# Editing a minibinder against biotin carboxyl carrier protein

The target is the biotin carboxyl carrier protein of acetyl-CoA carboxylase from Actinomycetes.

Target sequence: MADILSPLPGIFYRSPSPDKPAFAVPGDIITVGQTLGMVEIMKQFSEVRSDVAGTLVSFSVDDTGTVDPGDVIATITEA

Starting binder sequence: SNRTRAQLEEVARRLLKATRGDERLLNAFFRQVERDWADAIVDDLYDVFVEFDPRLRRKKEEYLARR

A model of the two together, with the target as the first chain:
Amino acid sequence: MADILSPLPGIFYRSPSPDKPAFAVPGDIITVGQTLGMVEIMKQFSEVRSDVAGTLVSFSVDDTGTVDPGDVIATITEA
Amino acid sequence: SNRTRAQLEEVARRLLKATRGDERLLNAFFRQVERDWADAIVDDLYDVFVEFDPRLRRKKEEYLARR
Repeated sequence: MADILSPLPGIFYRSPSPDKPAFAVPGDIITVGQTLGMVEIMKQFSEVRSDVAGTLVSFSVDDTGTVDPGDVIATITEA
Repeated sequence: SNRTRAQLEEVARRLLKATRGDERLLNAFFRQVERDWADAIVDDLYDVFVEFDPRLRRKKEEYLARR
């Protein structure tokens, strides 16, 4: 299993906007480089991408939850 | 504006606290913001970081060389 960590402090979002579907949900097949969410701070957005391929197991941070660098955001079972 | 500086100081404070000397986390942060954020904001961010931790001056110099 691989943990995907936040590189930034800020607010974590699971979708590109409140009215749009999440980038990914548990159970999804994830490819390398696939966006799992975004972190916002100072009105700057950075994508959180998987560096591994596999199945998304879970998010460790709620949508709109606060993160610090190094916090686990998501866990992937590598294929 | 003073809002942007205060926000950069908050980012630097949170990052330095969270990383606690873990170079991997620090490098991942800078790699991400250099890719995603406007150059002027990244320039200011490095200035704030060096004020908080002067040992980061080399990292700022390396950034400026590749910018």

All structures and binding outcomes described here are computed predictions, and none has been measured in an experiment.

1. The first variant makes the edit Q7D in the binder's first helix, and the modelled interaction gets stronger. Gln7 rests against the target's Met42, and the shorter, negatively charged Asp7 does the same. Elsewhere, the binder's Ile41 loses its contact with the target's Gln44. These contacts do not explain the gain. Q7D is carried forward into the working design, the best so far, on which each new variant is built and against which it is judged.

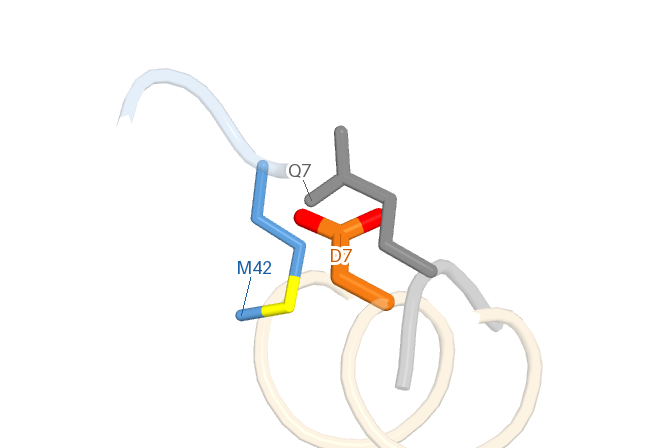
Q7D beside the target's Met42, with the old side chain in gray, the new one in orange and the target in blue. Each close-up shows one of several predicted models, with close polar atoms joined by dashes; some don't hold up in repeat predictions, and the text doesn't count them.

2. L25K, in the second helix, gives a poorer predicted binder. Leu25 lies against the target's Gly70, whereas Lys25 only grazes that glycine and the neighboring Pro69. The binder's Gln32 gains a contact with the target's Leu8, but this does not make up the difference. Glycine leaves its backbone exposed, and a branched, nonpolar leucine probably covers that surface better than a flexible, charged lysine. Leu25 stays.

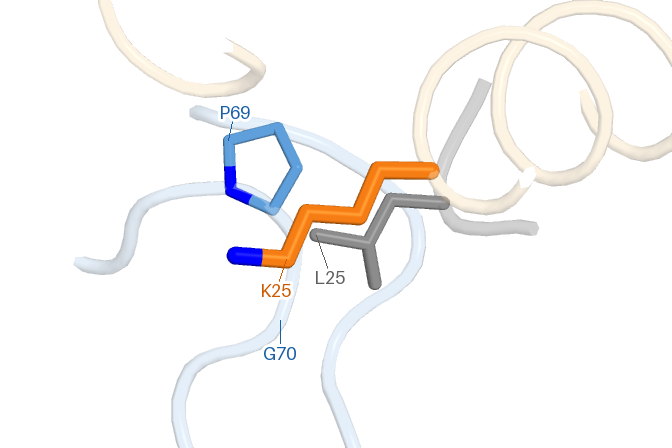
L25K with the target's Pro69 and Gly70.

3. With R35E, also in the second helix, predicted binding is about the same. Arg35 sits close to the target's Arg49, positive against positive, and Glu35 turns that pairing into a salt bridge. The chemistry looks more favorable, yet no clear gain follows, perhaps because water screens these charges. The edit is not kept.

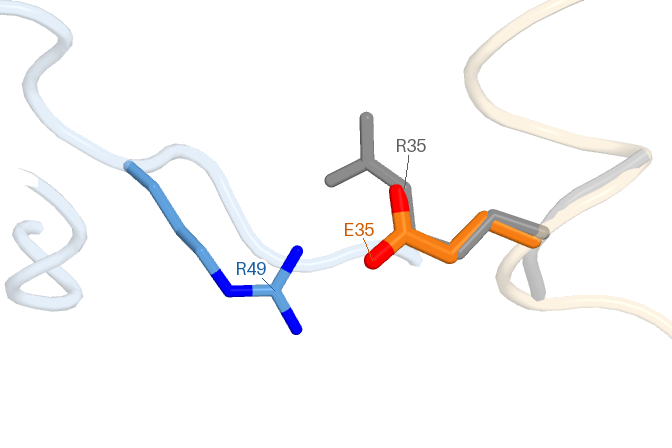
R35E and the target's Arg49.

4. The variant D7F scores far below the working design. Asp7 leans on the target's Met42, but with phenylalanine there, the binder can no longer be placed on the target with confidence, so its contacts cannot be interpreted. An aromatic ring is often a good partner for methionine. Here it may be too bulky for a position that accepts the smaller, polar glutamine and aspartate. Asp7 remains.

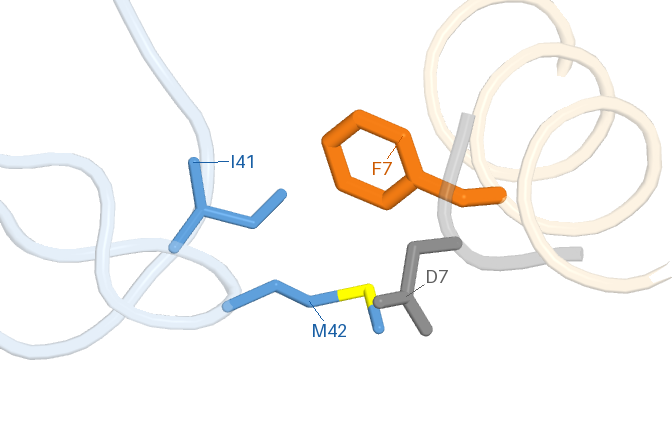
D7F shown with the target's Ile41 and Met42.

5. A18G, in the first helix, leaves the modelled interaction essentially unchanged. Ala18 touches the target's Asp68 and Pro69, while Gly18, lacking the methyl group, only brushes Pro69. The binder's Gln32 meanwhile picks up a contact with the target's Leu8. Either the methyl group contributes little or the two changes offset each other. The working design keeps alanine.

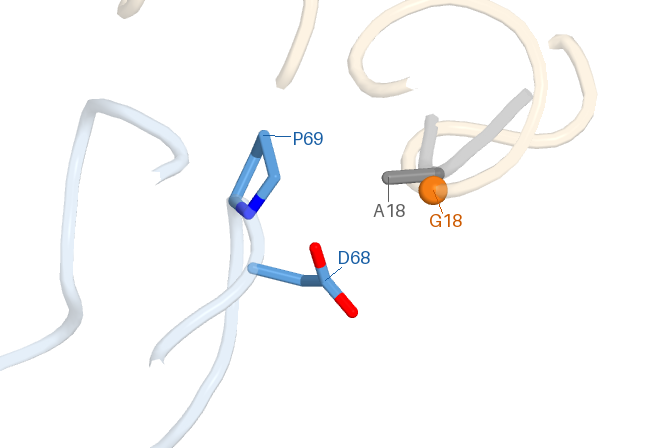
A18G next to the target's Asp68 and Pro69.

6. W37F, in the loop after the second helix, makes a better predicted binder. Trp37 sits against the target's Ile41, Met42 and Gln44 and forms a hydrogen bond with its Ser46. Phe37 keeps the packing but has no ring nitrogen to make that bond. The binder's Gln32 now hydrogen bonds to Ser46 instead of simply resting on it, and also reaches the target's Leu8, while the binder's Asp7 comes away from Met42. The smaller ring plausibly covers the same patch while leaving room for Gln32 to satisfy the serine. W37F joins Q7D in the working design.

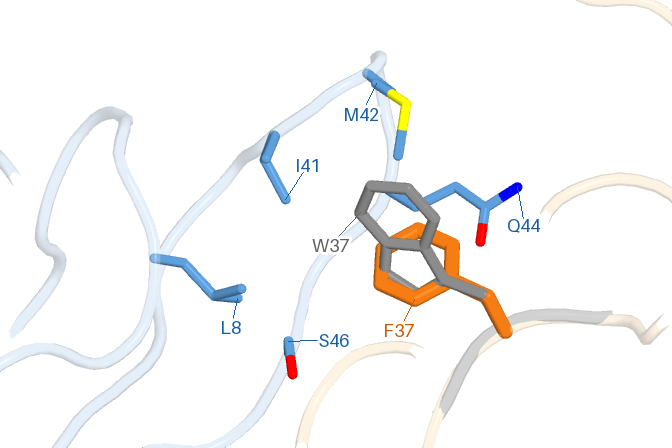
W37F among the target's Leu8, Ile41, Met42, Gln44 and Ser46.

7. With F37T at the same loop position, the modelled interaction gets far weaker. Phe37 spans the target's Ile41, Met42 and Gln44, whereas the threonine variant has no reliable predicted arrangement on the target. A short, polar side chain probably cannot supply the broad nonpolar face that both phenylalanine and tryptophan offer, which suggests that this residue helps anchor the whole binder. Phe37 is retained.

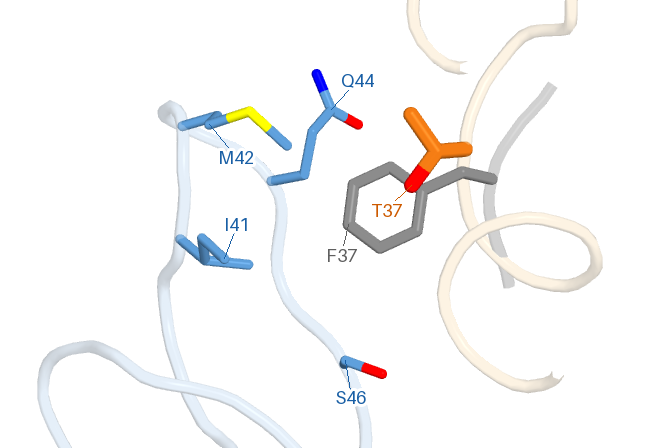
F37T with the target's Ile41, Met42, Gln44 and Ser46.

8. The variant L15V, in the first helix, scores far above the working design. Leu15 contacts the target's Pro69, and Val15 contacts both Pro69 and Pro9. Farther along the interface, the binder's Asp36 gains a backbone hydrogen bond to the target's Gln44. Valine is shorter than leucine and generally less favorable in a helix, so the likely explanation is fit: a compact side chain may let the binder settle more snugly against the prolines. L15V is carried forward with Q7D and W37F.

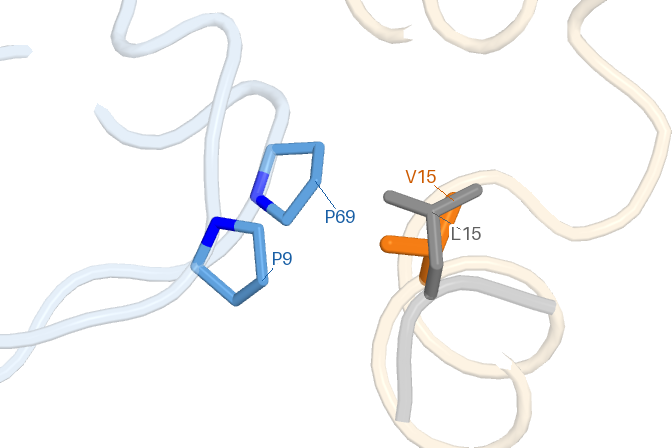
L15V beside the target's Pro9 and Pro69.

9. D36N, at the end of the second helix, weakens the modelled interaction. Asp36 hydrogen bonds to the target's Ser46 and, through its own backbone, to the target's Gln44. Asn36 keeps the bond to Ser46 but loses the one to Gln44. Since the two side chains are nearly the same size, the charged carboxylate may matter as a better hydrogen bond acceptor, or by holding the local backbone in position. The working design keeps Asp36.

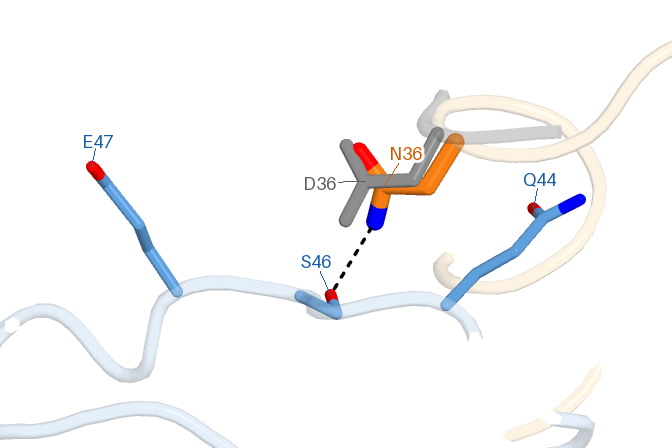
D36N near the target's Gln44, Ser46 and Glu47.

10. A28M, in the second helix, scores about level with the working design. Ala28 hardly reaches the target's Pro7, and the longer Met28 makes full contact with it. The added packing may be too peripheral to matter, or may only repay the cost of holding a flexible side chain still. The edit is set aside.

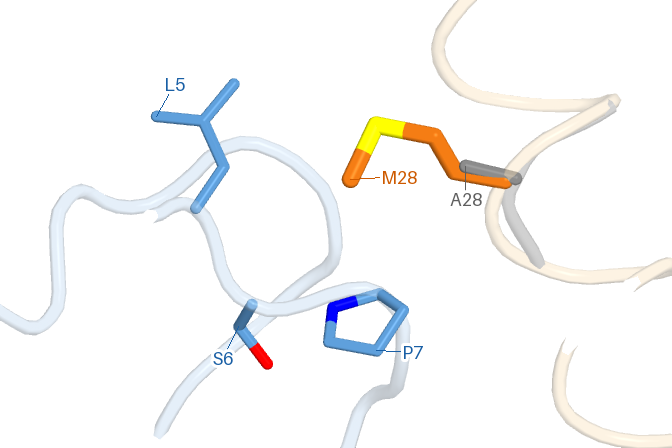
A28M alongside the target's Leu5, Ser6 and Pro7.

11. F29S, one position along the same helix, is a far poorer predicted binder. Phe29 covers the target's Leu8 and Pro9, and Ser29 trades this for a hydrogen bond to the backbone of the target's Pro7. Other binder residues shift too: Leu25 and Asp36 gain packing against the target's Pro69 and Ser46 respectively, and Ala18 leaves the target's Asp68. The new contacts apparently cannot replace a large ring buried against nonpolar side chains. Phe29 stays.

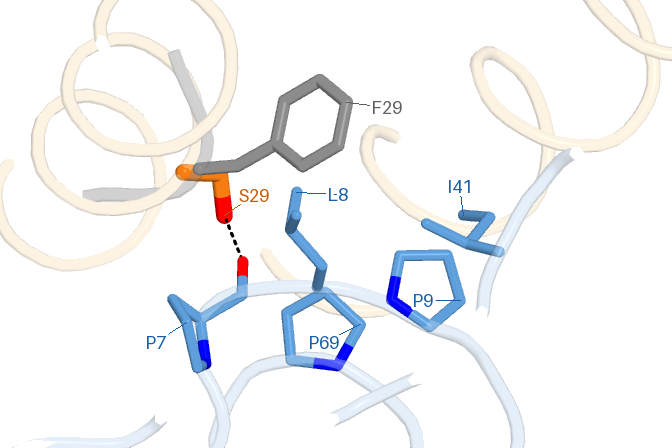
F29S with the target's Pro7, Leu8, Pro9, Ile41 and Pro69.

12. R3F, in the loop before the first helix, makes little difference to predicted binding. Arg3 lies along the target's Met42 and hydrogen bonds to its Gln44. Phe3 rests against both without a hydrogen bond, and the backbone bond from the binder's Asp36 to Gln44 also disappears. The added packing may balance these losses. The result also cautions against blaming D36N's outcome on that backbone bond alone. Arg3 is retained.

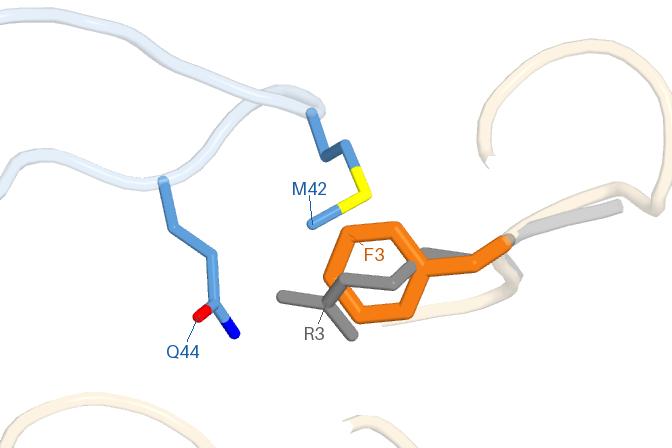
R3F next to the target's Met42 and Gln44.

13. F37P scores far below the working design. Where Phe37 covers the target's Ile41, Met42 and Gln44, Pro37 makes only glancing contact with Gln44. The binder's own Ile41 comes to rest on the target's Met42, and the binder's Asp36 loses its backbone hydrogen bond to Gln44. As with threonine, the missing aromatic face is the likely cause, and proline's restricted backbone may also distort the loop. Phe37 remains.

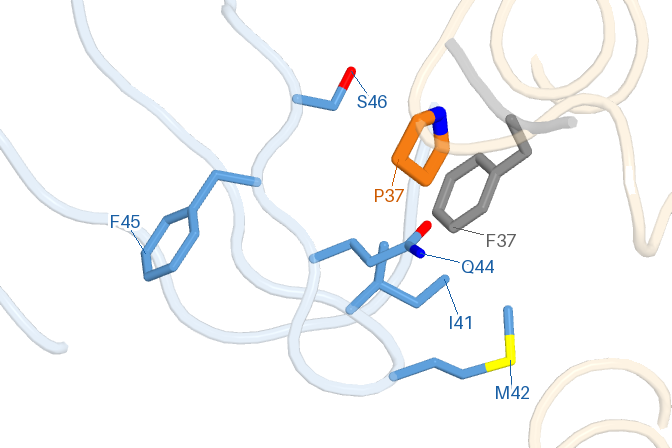
F37P among the target's Ile41, Met42, Gln44, Phe45 and Ser46.

14. After A6E in the first helix, the modelled interaction is much as before. Neither Ala6 nor Glu6 keeps up a contact with the target. Both residues suit a helix, and the added charge probably faces water, where it has little to gain or disturb. The edit is not carried forward.

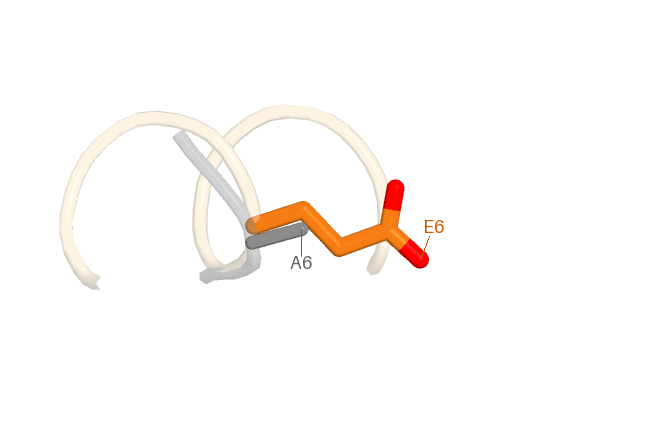
A6E, with no target residue near enough to be drawn.

15. D22N, in the loop between the first two helices, gives a comparable predicted binder. Neither Asp22 nor Asn22 has a lasting partner on the target, so removing the charge appears to matter little. The binder's Ala18 loses contact with the target's Asp68 at no clear cost, which agrees with the tolerance seen for A18G. Asp22 stays.

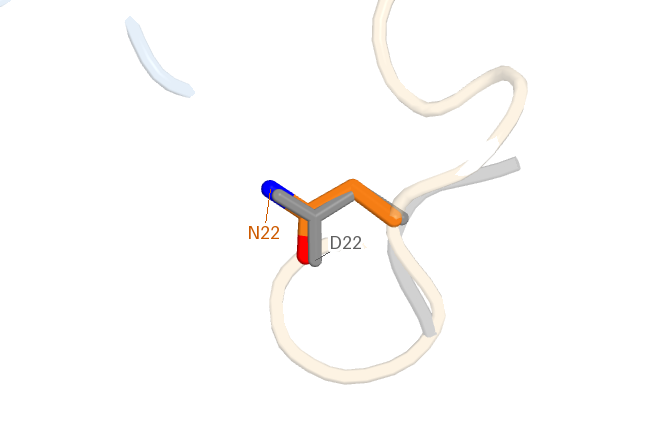
D22N, with no target residue within drawing range.

16. Predicted binding holds steady with R31A in the second helix. Arg31 does not consistently touch the target, and neither does Ala31. Its neighbor Gln32 is part of the interface, but successive residues in a helix point in different directions, which probably explains why such a large side chain can go with so little effect. The working design keeps Arg31.

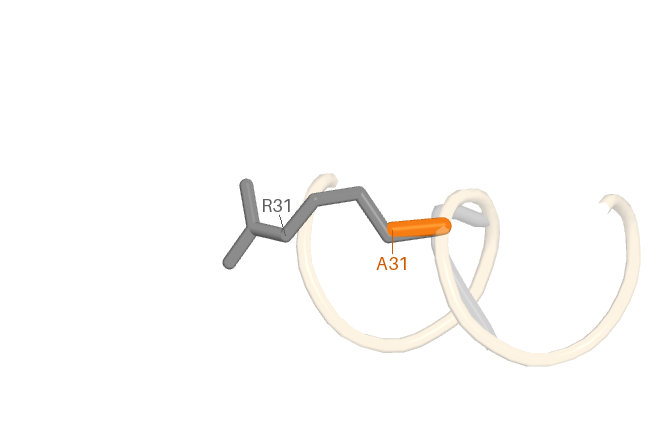
R31A, with no target residue close enough to appear.

17. The variant N27D, also in the second helix, scores about the same as the working design. Neither Asn27 nor Asp27 engages the target in a sustained way. A salt bridge appears elsewhere, between the binder's Asp7 and the target's Lys43, but as with R35E, the new charge pair brings no clear benefit. The edit is not kept.

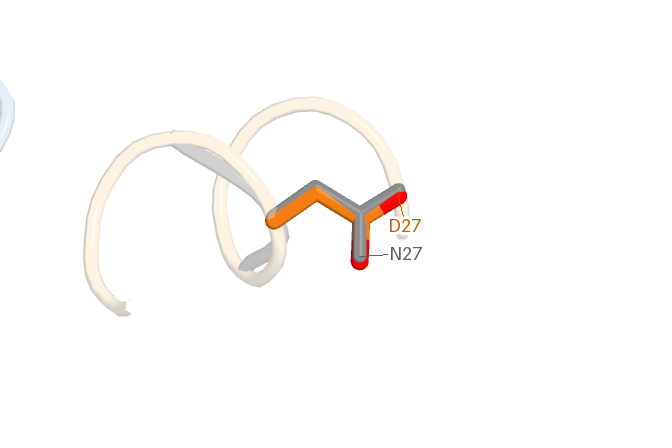
N27D, with no target residue near enough to be shown.

The best design overall carries Q7D, L15V and W37F. It is a far better predicted binder than the starting design, and its interface is modelled with confidence.

Final binder sequence: SNRTRADLEEVARRVLKATRGDERLLNAFFRQVERDFADAIVDDLYDVFVEFDPRLRRKKEEYLARR

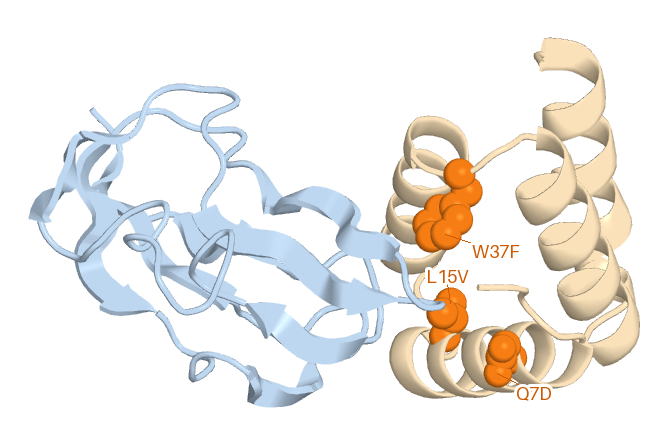
The whole final complex, with the target in pale blue, the binder in pale orange and the side chains that differ from the start as orange spheres.

Against this target, the predictions favor aromatic side chains at binder positions 29 and 37. Phe29 covers the target's Leu8 and Pro9, and Phe37 covers its Ile41, Met42 and Gln44, where phenylalanine does better than tryptophan. Around these rings, nonpolar fit appears to count for more than size. Valine at binder position 15 meets the target's Pro9 and Pro69 and is strongly preferred to leucine, while leucine at position 25 suits the target's Gly70 better than lysine does. The binder's Val11, Arg14 and Thr19 also contact the target, although no variant tests their contribution.

Among polar contacts, the best model has the binder's Gln32 and Asp36 hydrogen bonding to the target strand that carries Gln44, Ser46 and Glu47, with aspartate preferred to asparagine at position 36. Aspartate is also favored at binder position 7, for reasons the contacts leave unclear.

The predictions weigh most heavily against replacing either aromatic anchor with a small side chain, and against a bulky ring at position 7. They are largely indifferent to the edits tried at binder positions 3, 18, 28 and 35, even those that add packing or a salt bridge, and to those at positions that do not touch the target. What they favor is close, well-sized coverage of the target's nonpolar surface from Pro69 across Pro9 and Leu8 to Ile41 and Met42, with hydrogen bonds around Ser46 beside it.